# Editing a nanobody against a Sphingobacterium thioredoxin domain

The target is a thioredoxin domain-containing protein from Sphingobacterium: MPVQIPDNPRIVYATEQDVLELENGIVLFGWPSCPWFRNAITPLLEFAQEEKAAIYYLNIHDILNPYTAVGIDSIKRISSPTVLFIEKGKGVHKVVSTVVSQTDPKIKLDSTQRKELKQRYRAYFLDEHII

The starting binder is a nanobody: QVKLQESGGGLVQPGESLTLSCAVSVRDLSIGAMGWYRQAPGKQREMVASILSTGRAKYLDSVKGRFTVSRDNTKNTVKLQMNSLKPEDTAIYYCNANIIDDYGLDPYWGQGTQVTVSS

Co-folded model of the target and the binder:
């Protein structure tokens, strides 16, 4: 069986158009069989549950136009995972991969690493939602 | 190494047809979307058509019904059938392939092929 995204009510399966139209929100780029993605998804969903936030998910393999899908005017690499924080229709912060201390994605994040990653998500989420 | 090789451009009269073709060679990597972008003098590059391996495609509004994108997943080729060509279709057409490695997506481009629709 192919690896799948966890069944979680915080996940909203998004189209490129949904991402382009998002005024404020959190977008997750990646795919479920990517080992870095698998390490990030659990702490991301824990964070989303705690903040009552939706995670708009777009599988990188399904991207037709990378310029418009990420709201960026230039040709850029899109890494798996990328968590993009959108404010006023623009991606203002992103978290790529997991944490600097994780060098082998086959080794699961430990509790300290998961807390560090969630702190990065929360910091960008609160910064964009202070107003 | 990723290589994109385009063919099929040229000079045609309004109402005529052209077929663009692009072969993508990659080693040990997968290909996401393949497609065609164009750039006319003094204008920004725009997506004309893009297609996934599943056959799902998206088109620029002004070419819908006239252009058809297709791909052969075995040969890693993408084609653009351009019918009912108009002078405003004149541009350099670039093949695009989204190359996916273990960790992400990088878009790659061909060298471009000129399509000129004379008045």
């Amino acid at each position: 069986m192919p690896v799948q995204i966890p069944d979680n009510p915080r996940i909203v399966y998004a189209t490129e158009q949904d991402v382009l139209e998002l005024e404020n929100g959190i977008v997750l780029f990646g795919w479920p069989s990517c080992p870095w993605f698998r390490n990030a998804i659990t702490p991301l969903l824990e964070f989303a549950q705690e903040e009552k936030a939706a995670i708009y998910y777009l599988n990188i393999h399904d991207i037709l136009n990378p310029y418009t899908a990420v709201g960026i005017d230039s040709i850029k690499r899109i890494s798996s995972p990328t968590v993009l924080f959108i404010e006023k229709g623009k991606g203002v912060h992103k978290v790529v991969s997991t944490v600097v201390s994780q060098t082998d994605p086959k080794i699961k994040l430990d509790s300290t690493q998961r807390k560090e990653l969630k702190q990065r998500y929360r910091a960008y989420f609160l910064d964009e939602h202070i107003i | 190494q990723v290589k994109l090789q385009e063919s099929g451009g040229g000079l045609v009269q309004p109402g005529e047809s052209l077929t663009l073709s692009c072969a993508v060679s990659v080693r040990d990597l997968s290909i996401g979307a393949m497609g065609w972008y164009r750039q006319a003098p003094g204008k920004q590059r725009e997506m004309v058509a893009s297609i996934l391996s599943t056959g799902r495609a998206k088109y620029l509004d002004s070419v819908k019904g006239r252009f058809t994108v297709s791909r052969d997943n075995t040969k890693n080729t993408v084609k653009l059938q351009m019918n009912s060509l108009k002078p405003e279709d004149t541009a350099i057409y670039y093949c695009n392939a989204n190359i996916i490695d273990d960790y992400g997506l990088d878009p790659y481009w061909g060298q471009g092929t000129q399509v000129t629709v004379s008045s």

Residues are numbered sequentially along each chain, with no antibody numbering scheme. All structures and outcomes here come from computed models of the complex, not from measurements.

The site combines helical and loop residues. At the start, the binder's CDR3 runs along the target's R77 to S80, pairing backbone with backbone, and reaches the target's W31, W36, I60 and H61. The target's D62 to Y67 stretch meets all three CDRs and the framework.

Each variant edits the incumbent, the best binder so far, and is discarded unless it scores above it.

## N to D at position 98

What happens when this CDR3 amide becomes an acid? The variant scores far below the starting design. N98 hydrogen-bonds to the backbone of the target's I63 and rests on P66, whereas D98 keeps only the P66 contact. Aspartate cannot donate a hydrogen bond, and its charge is probably costly in this greasy spot.

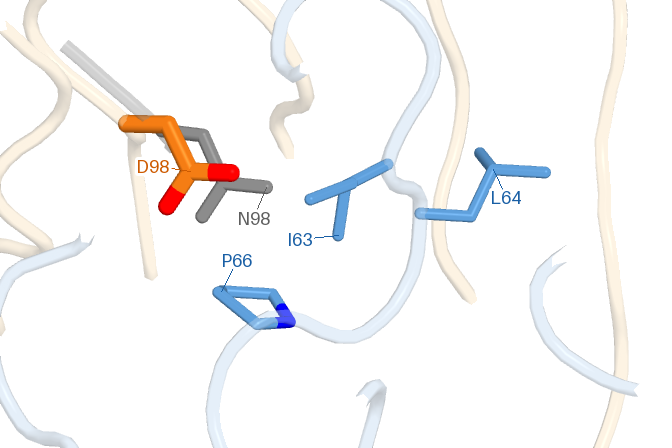
N to D at position 98 beside the target's I63, L64 and P66, with the old side chain gray, the new one orange and the target blue. Here and below, any dashes link polar atoms that lie close in one sampled model; the text counts only contacts that most of the models share.

## A to V at position 33, N to V at position 98, P to W at position 107

How do three hydrophobic replacements in CDR1 and CDR3 fare? They score below the incumbent. V33 adds the target's P66 to its L64 contact, and W107 spreads across I75 to I78, but V98 gives up the bond to I63. The added packing may not repay the lost bonding, though no edit can be singled out.

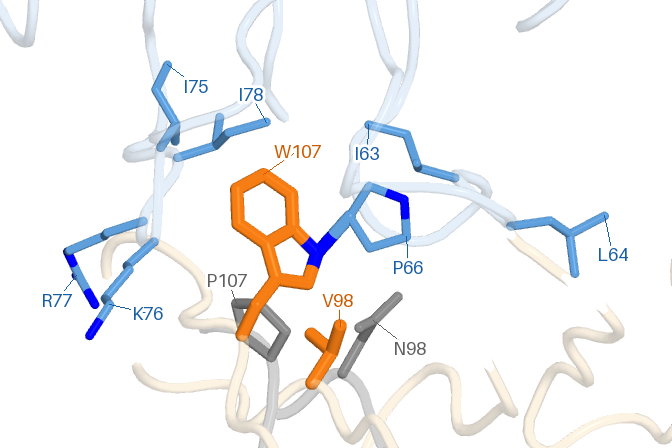
P to W at position 107 and N to V at position 98, with the target's I63, P66 and I75 to I78.

## G to W at position 32, A to K at position 33, P to F at position 107

What does extra bulk in CDR1 and CDR3 do? This variant scores far below the incumbent, and the model cannot place it reliably. G32 had no steady contact, while A33 lay against the target's L64, and P107 against P66 and I75. Crowding is plausible, but there are no trustworthy new contacts to check.

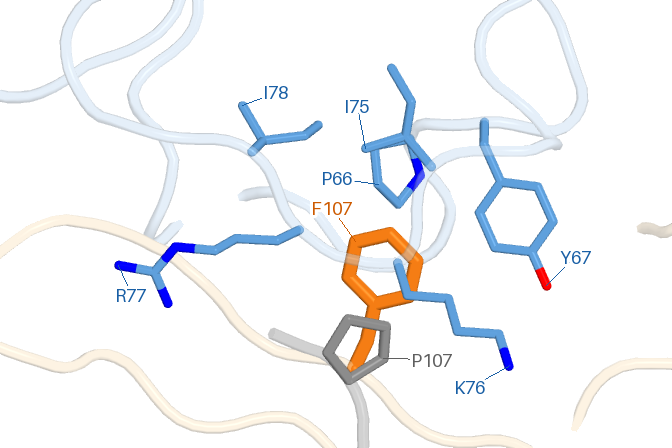
P to F at position 107, with the target's P66, Y67 and I75 to I78.

## R to I at position 56, D to V at position 102, L to W at position 105

What follows from removing two charges and enlarging a CDR3 leucine? The design scores far below the incumbent, with no dependable binding arrangement. In CDR2, R56 had bonded to the backbone of the target's D62; D102 only grazed W31 and C34; L105 sat against I60. The cause remains unresolved.

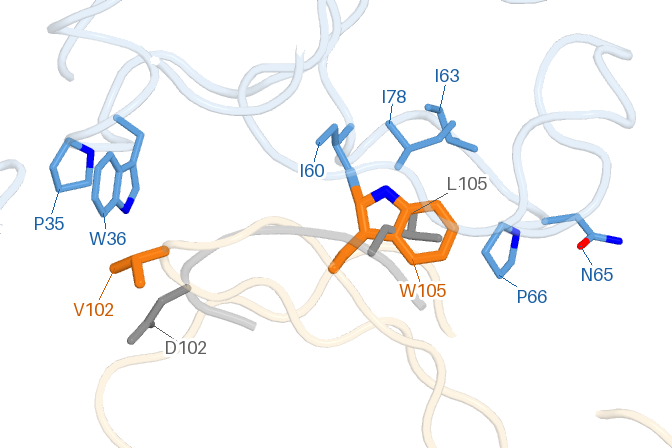
L to W at position 105 and D to V at position 102, with the target's W36, I60 and I78.

## Y to D at position 103

How does a small acid compare with an aromatic ring in CDR3? It scores above the incumbent and takes its place. Like the tyrosine, D103 touches the target's W36 and pairs with the S80 backbone. It adds a hydrogen bond to W36 and a salt bridge to R77. An indole NH and a positive charge both suit a carboxylate, which likely explains the gain.

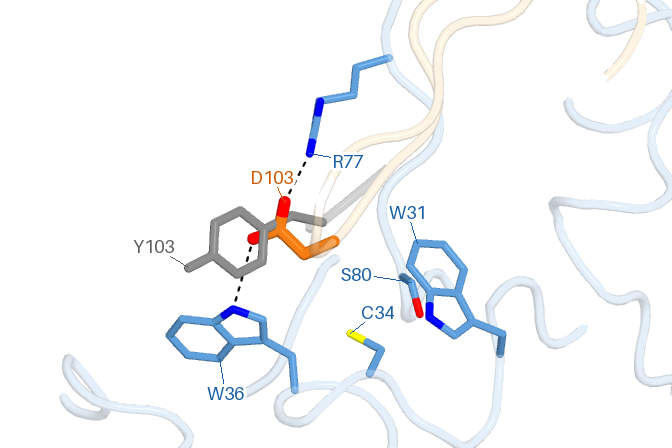
Y to D at position 103, with the target's W36, R77 and S80.

## N to V at position 98

What does this valine do alone, with D103 in place? It scores below the incumbent. Both residues touch the target's P66, and here the asparagine shows no I63 bond to lose. Elsewhere, the binder's I100 leaves W31 and D103 loses its bond to W36, suggesting a disturbed loop.

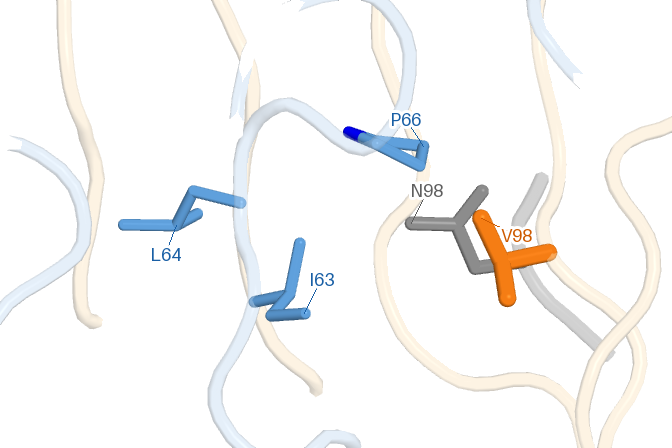
N to V at position 98, with the target's I63, L64 and P66.

## G to I at position 104

What happens when this CDR3 glycine gains a branched side chain? The result scores below the incumbent. Glycine only skimmed the target, while I104 presses on its R77 and S79. The binder's D101 loses its salt bridge to R77, and D103 switches its hydrogen bond from W36 to W31. The bulk seems to displace useful neighbours.

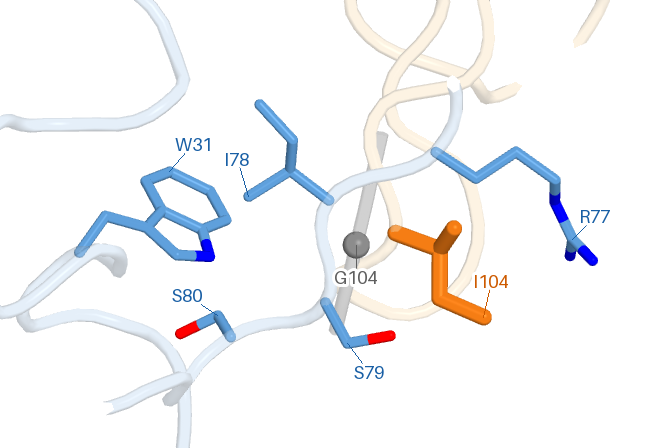
G to I at position 104, with the target's W31 and R77 to S80.

## D to N at position 103, G to S at position 104, L to Y at position 105

How does a run of neutral polar residues in CDR3 compare? It scores below the incumbent. S104 bonds to the target's R77, and Y105 to the I63 backbone. However, N103 lacks the W36 hydrogen bond, and both it and D101 lose salt bridges to R77. The weakened charge pairing may outweigh the additions.

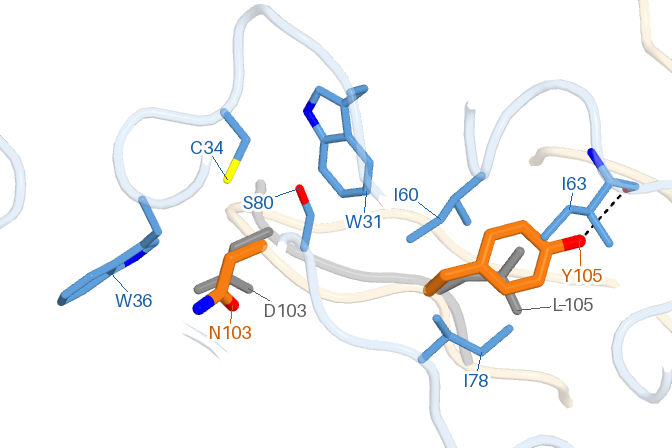
D to N at position 103 and L to Y at position 105, with the target's W36, I60, I63 and I78.

## D to S at position 106

What does removing this CDR3 charge do? The variant scores about level with the incumbent, which stays. A salt bridge to the target's R77 becomes a hydrogen bond, and D103 loses its bond to W36. With the binder's D101 and D103 still serving R77, another acid may be dispensable.

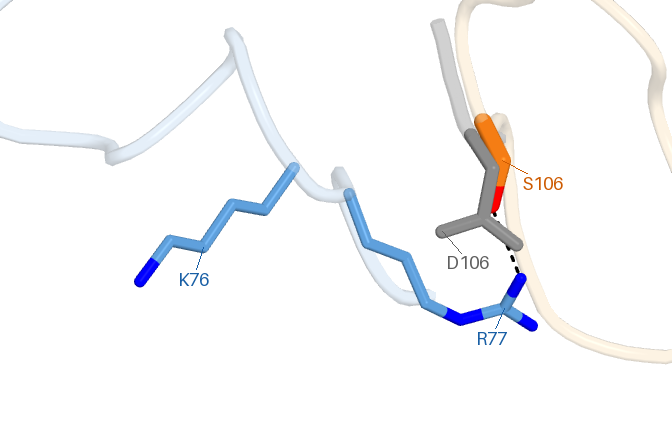
D to S at position 106, with the target's K76 and R77.

## N to Y at position 98, G to T at position 104, L to D at position 105

What comes of adding a ring, a hydroxyl and an acid to CDR3? The combination scores far below the incumbent, and the binder docks differently. Y98 and T104 reach the target's H61. D105 bonds to W31 and S80 but abandons the leucine's backbone pairing with I78, a possible cause of the drop.

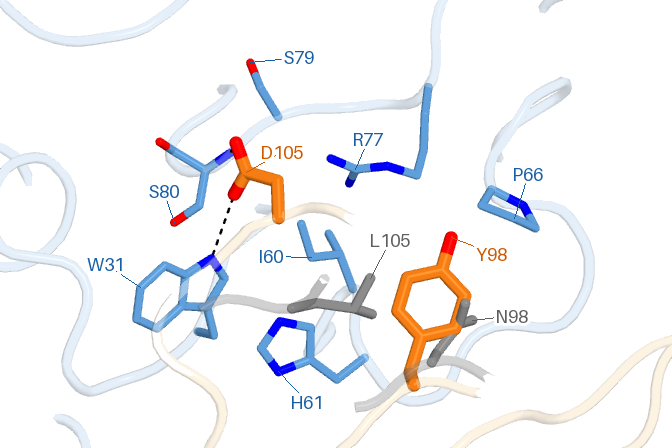
L to D at position 105 and N to Y at position 98 near the target's W31, H61 and S80, with the old binder laid onto the new pose.

## R to E at position 56, I to P at position 100, G to R at position 104

How do a CDR2 charge reversal and two CDR3 replacements fare? They score far below the incumbent, leaving the docking uncertain. R56 only brushed the target, but I100 lay against its W31 and H61. Proline could distort the loop, and arginine at 104 could repel the target's R77; neither is tested alone.

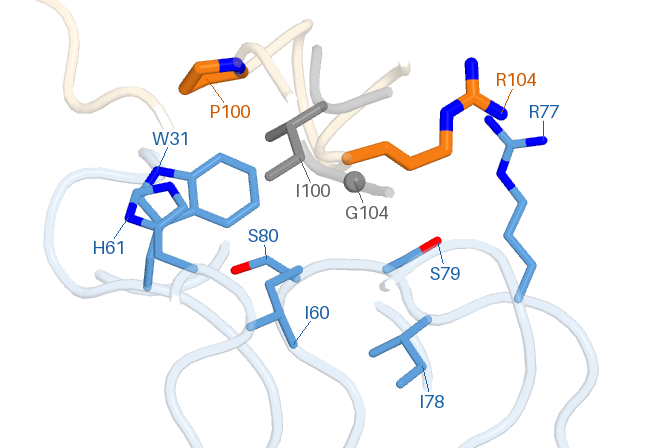
G to R at position 104 and I to P at position 100, with the target's W31, H61 and R77.

## L to A at position 52, S to R at position 53, L to A at position 105

What happens when two leucines shrink and CDR2 gains an arginine? The variant scores above the incumbent, and all three edits carry forward. A52 keeps the target's D62 but releases L64, and R53 just grazes H61. A105 gives up packing on I60 and I78 yet retains the I78 backbone pairing.

The binder shifts: its A33 now bonds to the target's H61 backbone and touches I63, and its K58 forms a salt bridge with E16. Some contacts go, including D103's bond to W36. Smaller side chains may permit a better seating, but the credit belongs to the set.

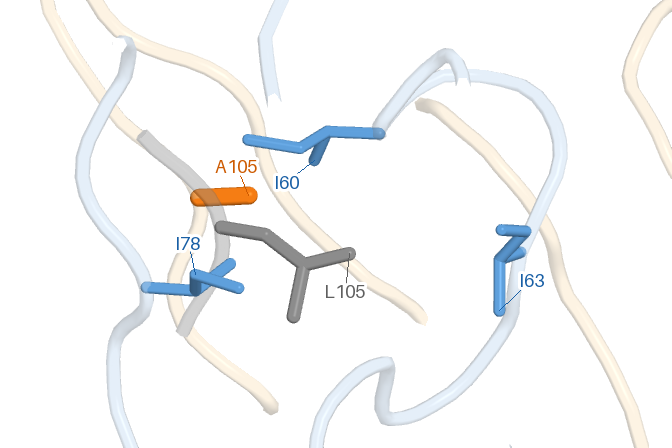
L to A at position 105, with the target's I60, I63 and I78.

## N to E at position 98

How does a longer acid do here in the new arrangement? It scores below the incumbent. N98 bonds to the target's I63 backbone and touches L64, while E98 meets only P66. The binder's A33 also loses H61 and I63. Like aspartate, glutamate lacks the donor this site appears to favor.

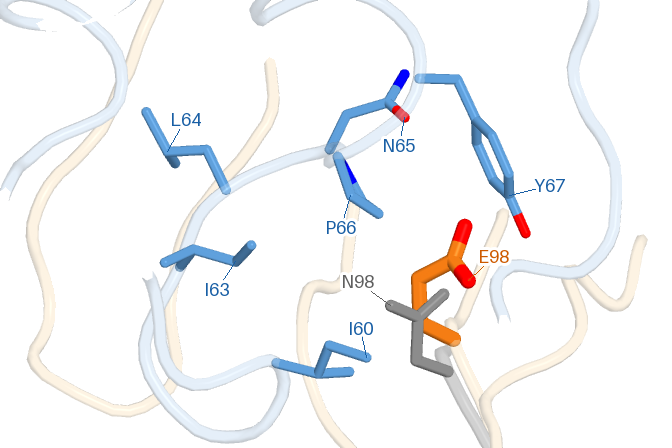
N to E at position 98, with the target's I63, L64 and P66.

## N to E at position 98, D to E at position 102, D to S at position 106

What if two more CDR3 edits accompany that glutamate? The design scores far below the incumbent. E98 again loses the target's I63, E102 only brushes S79, and S106 trades the R77 salt bridge for a hydrogen bond. The framework's Y37 also releases N65. These losses may compound one another.

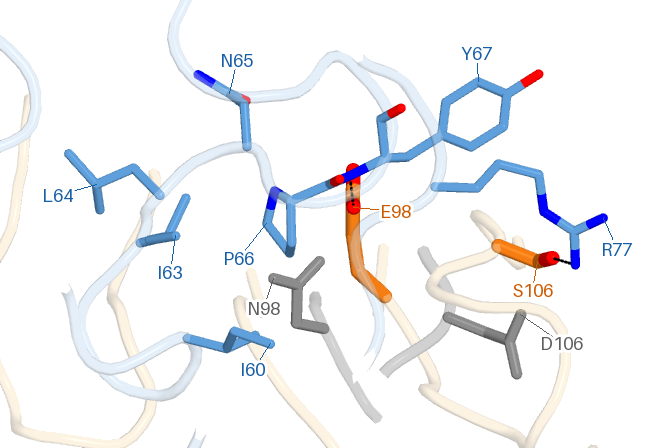
N to E at position 98 and D to S at position 106, with the target's I63, P66 and R77.

## R to H at position 53, N to W at position 98, A to D at position 105

How do two rings and an acid across CDR2 and CDR3 compare? They score far below the incumbent, and the binder moves. H53 makes no steady contact, W98 leaves the target's I63 and L64 for K76 and I78, and D105 bonds to H61. The binder's A33 loses its hold on H61, I63 and L64, suggesting the new seating is poorer.

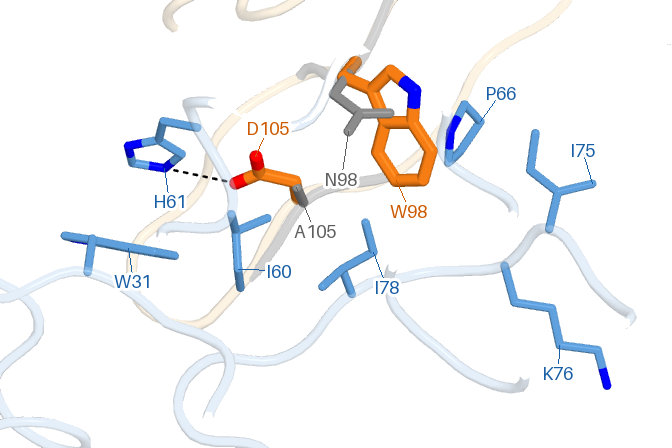
N to W at position 98 and A to D at position 105, with the target's H61, K76 and I78.

## S to A at position 50

What does deleting one CDR2 hydroxyl do? The variant scores below the incumbent. S50 rests against the target's L64, which alanine hardly reaches. The binder's A33 loses H61 and I63, and A52 loses D62, although R56 gains polar contacts. Serine may help hold this face in position.

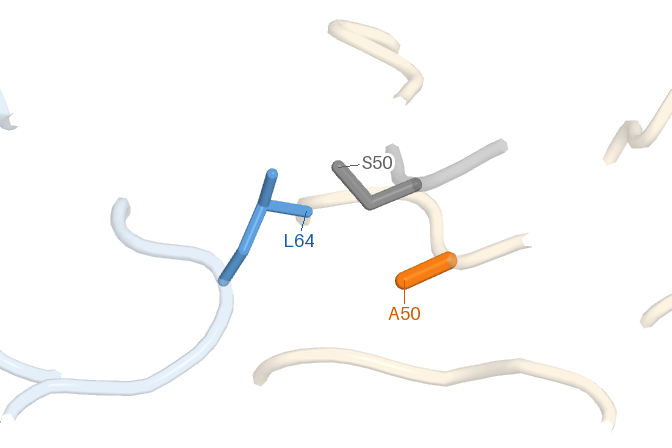
S to A at position 50, with the target's L64.

## P to L at position 107

How does a flexible hydrophobe compare with this CDR3 proline? It scores far below the incumbent. P107 lies on the target's I75 and K76; L107 turns toward L64 and N65, though it gains a backbone bond to K76. The binder's N96 loses its bond to N65, and W109 leaves I75. Proline's ring probably organizes this end of the loop.

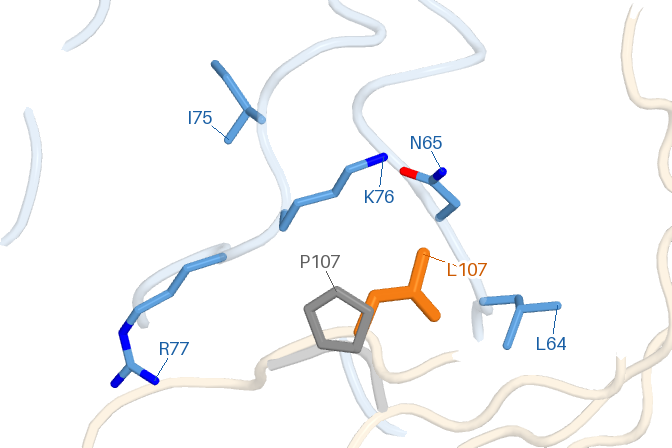
P to L at position 107, with the target's L64, N65, I75 and K76.

## P to N at position 107

What about a polar residue in the same place? This too scores far below the incumbent. N107 bonds to the target's L64 backbone, but the I75 and K76 packing disappears, and the binder's N96 loses L64 and N65. Similar outcomes from such different replacements suggest that proline's shape matters.

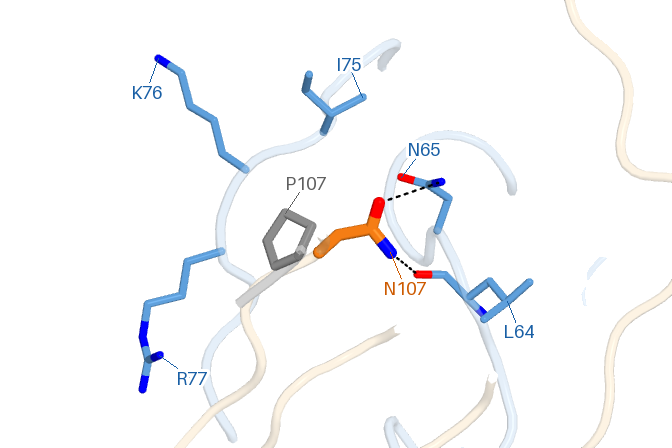
P to N at position 107, with the target's L64, N65, I75 and K76.

## What this target wants

The best design overall combines Y to D at position 103, L to A at positions 52 and 105, and S to R at position 53. It scores far above the start, with a confidently predicted interface: QVKLQESGGGLVQPGESLTLSCAVSVRDLSIGAMGWYRQAPGKQREMVASIARTGRAKYLDSVKGRFTVSRDNTKNTVKLQMNSLKPEDTAIYYCNANIIDDDGADPYWGQGTQVTVSS

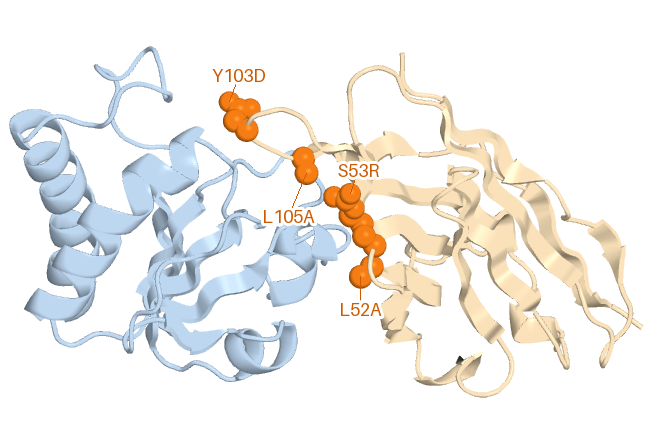
The final complex, with the target pale blue, the binder pale orange and the side chains that differ from the start as orange spheres.

The predictions favor an acidic CDR3 around the target's R77. The binder's D103 has the clearest support, D101 adds a salt bridge, and position 106 tolerates serine as a lone edit. Backbone bonds from the binder's 103 and 105 to the target's S80 and I78 anchor the loop, while I100 covers the target's W31 and H61.

Along the target's H61 to N65, the models favor compact binder residues: A33, S50 and the hydrogen-bond donor N98. The binder's Y37 and N96 bond to N65, and its K58 pairs with E16. Alanines at 52 and 105 are supported only together with R53.

The predictions argue against acids or valine at 98, bulk in place of G104, trimming S50, and replacing P107, which lies against the target's I75 and K76. On this surface, a new contact tends to be a poor trade when it unsettles the neighbouring ones.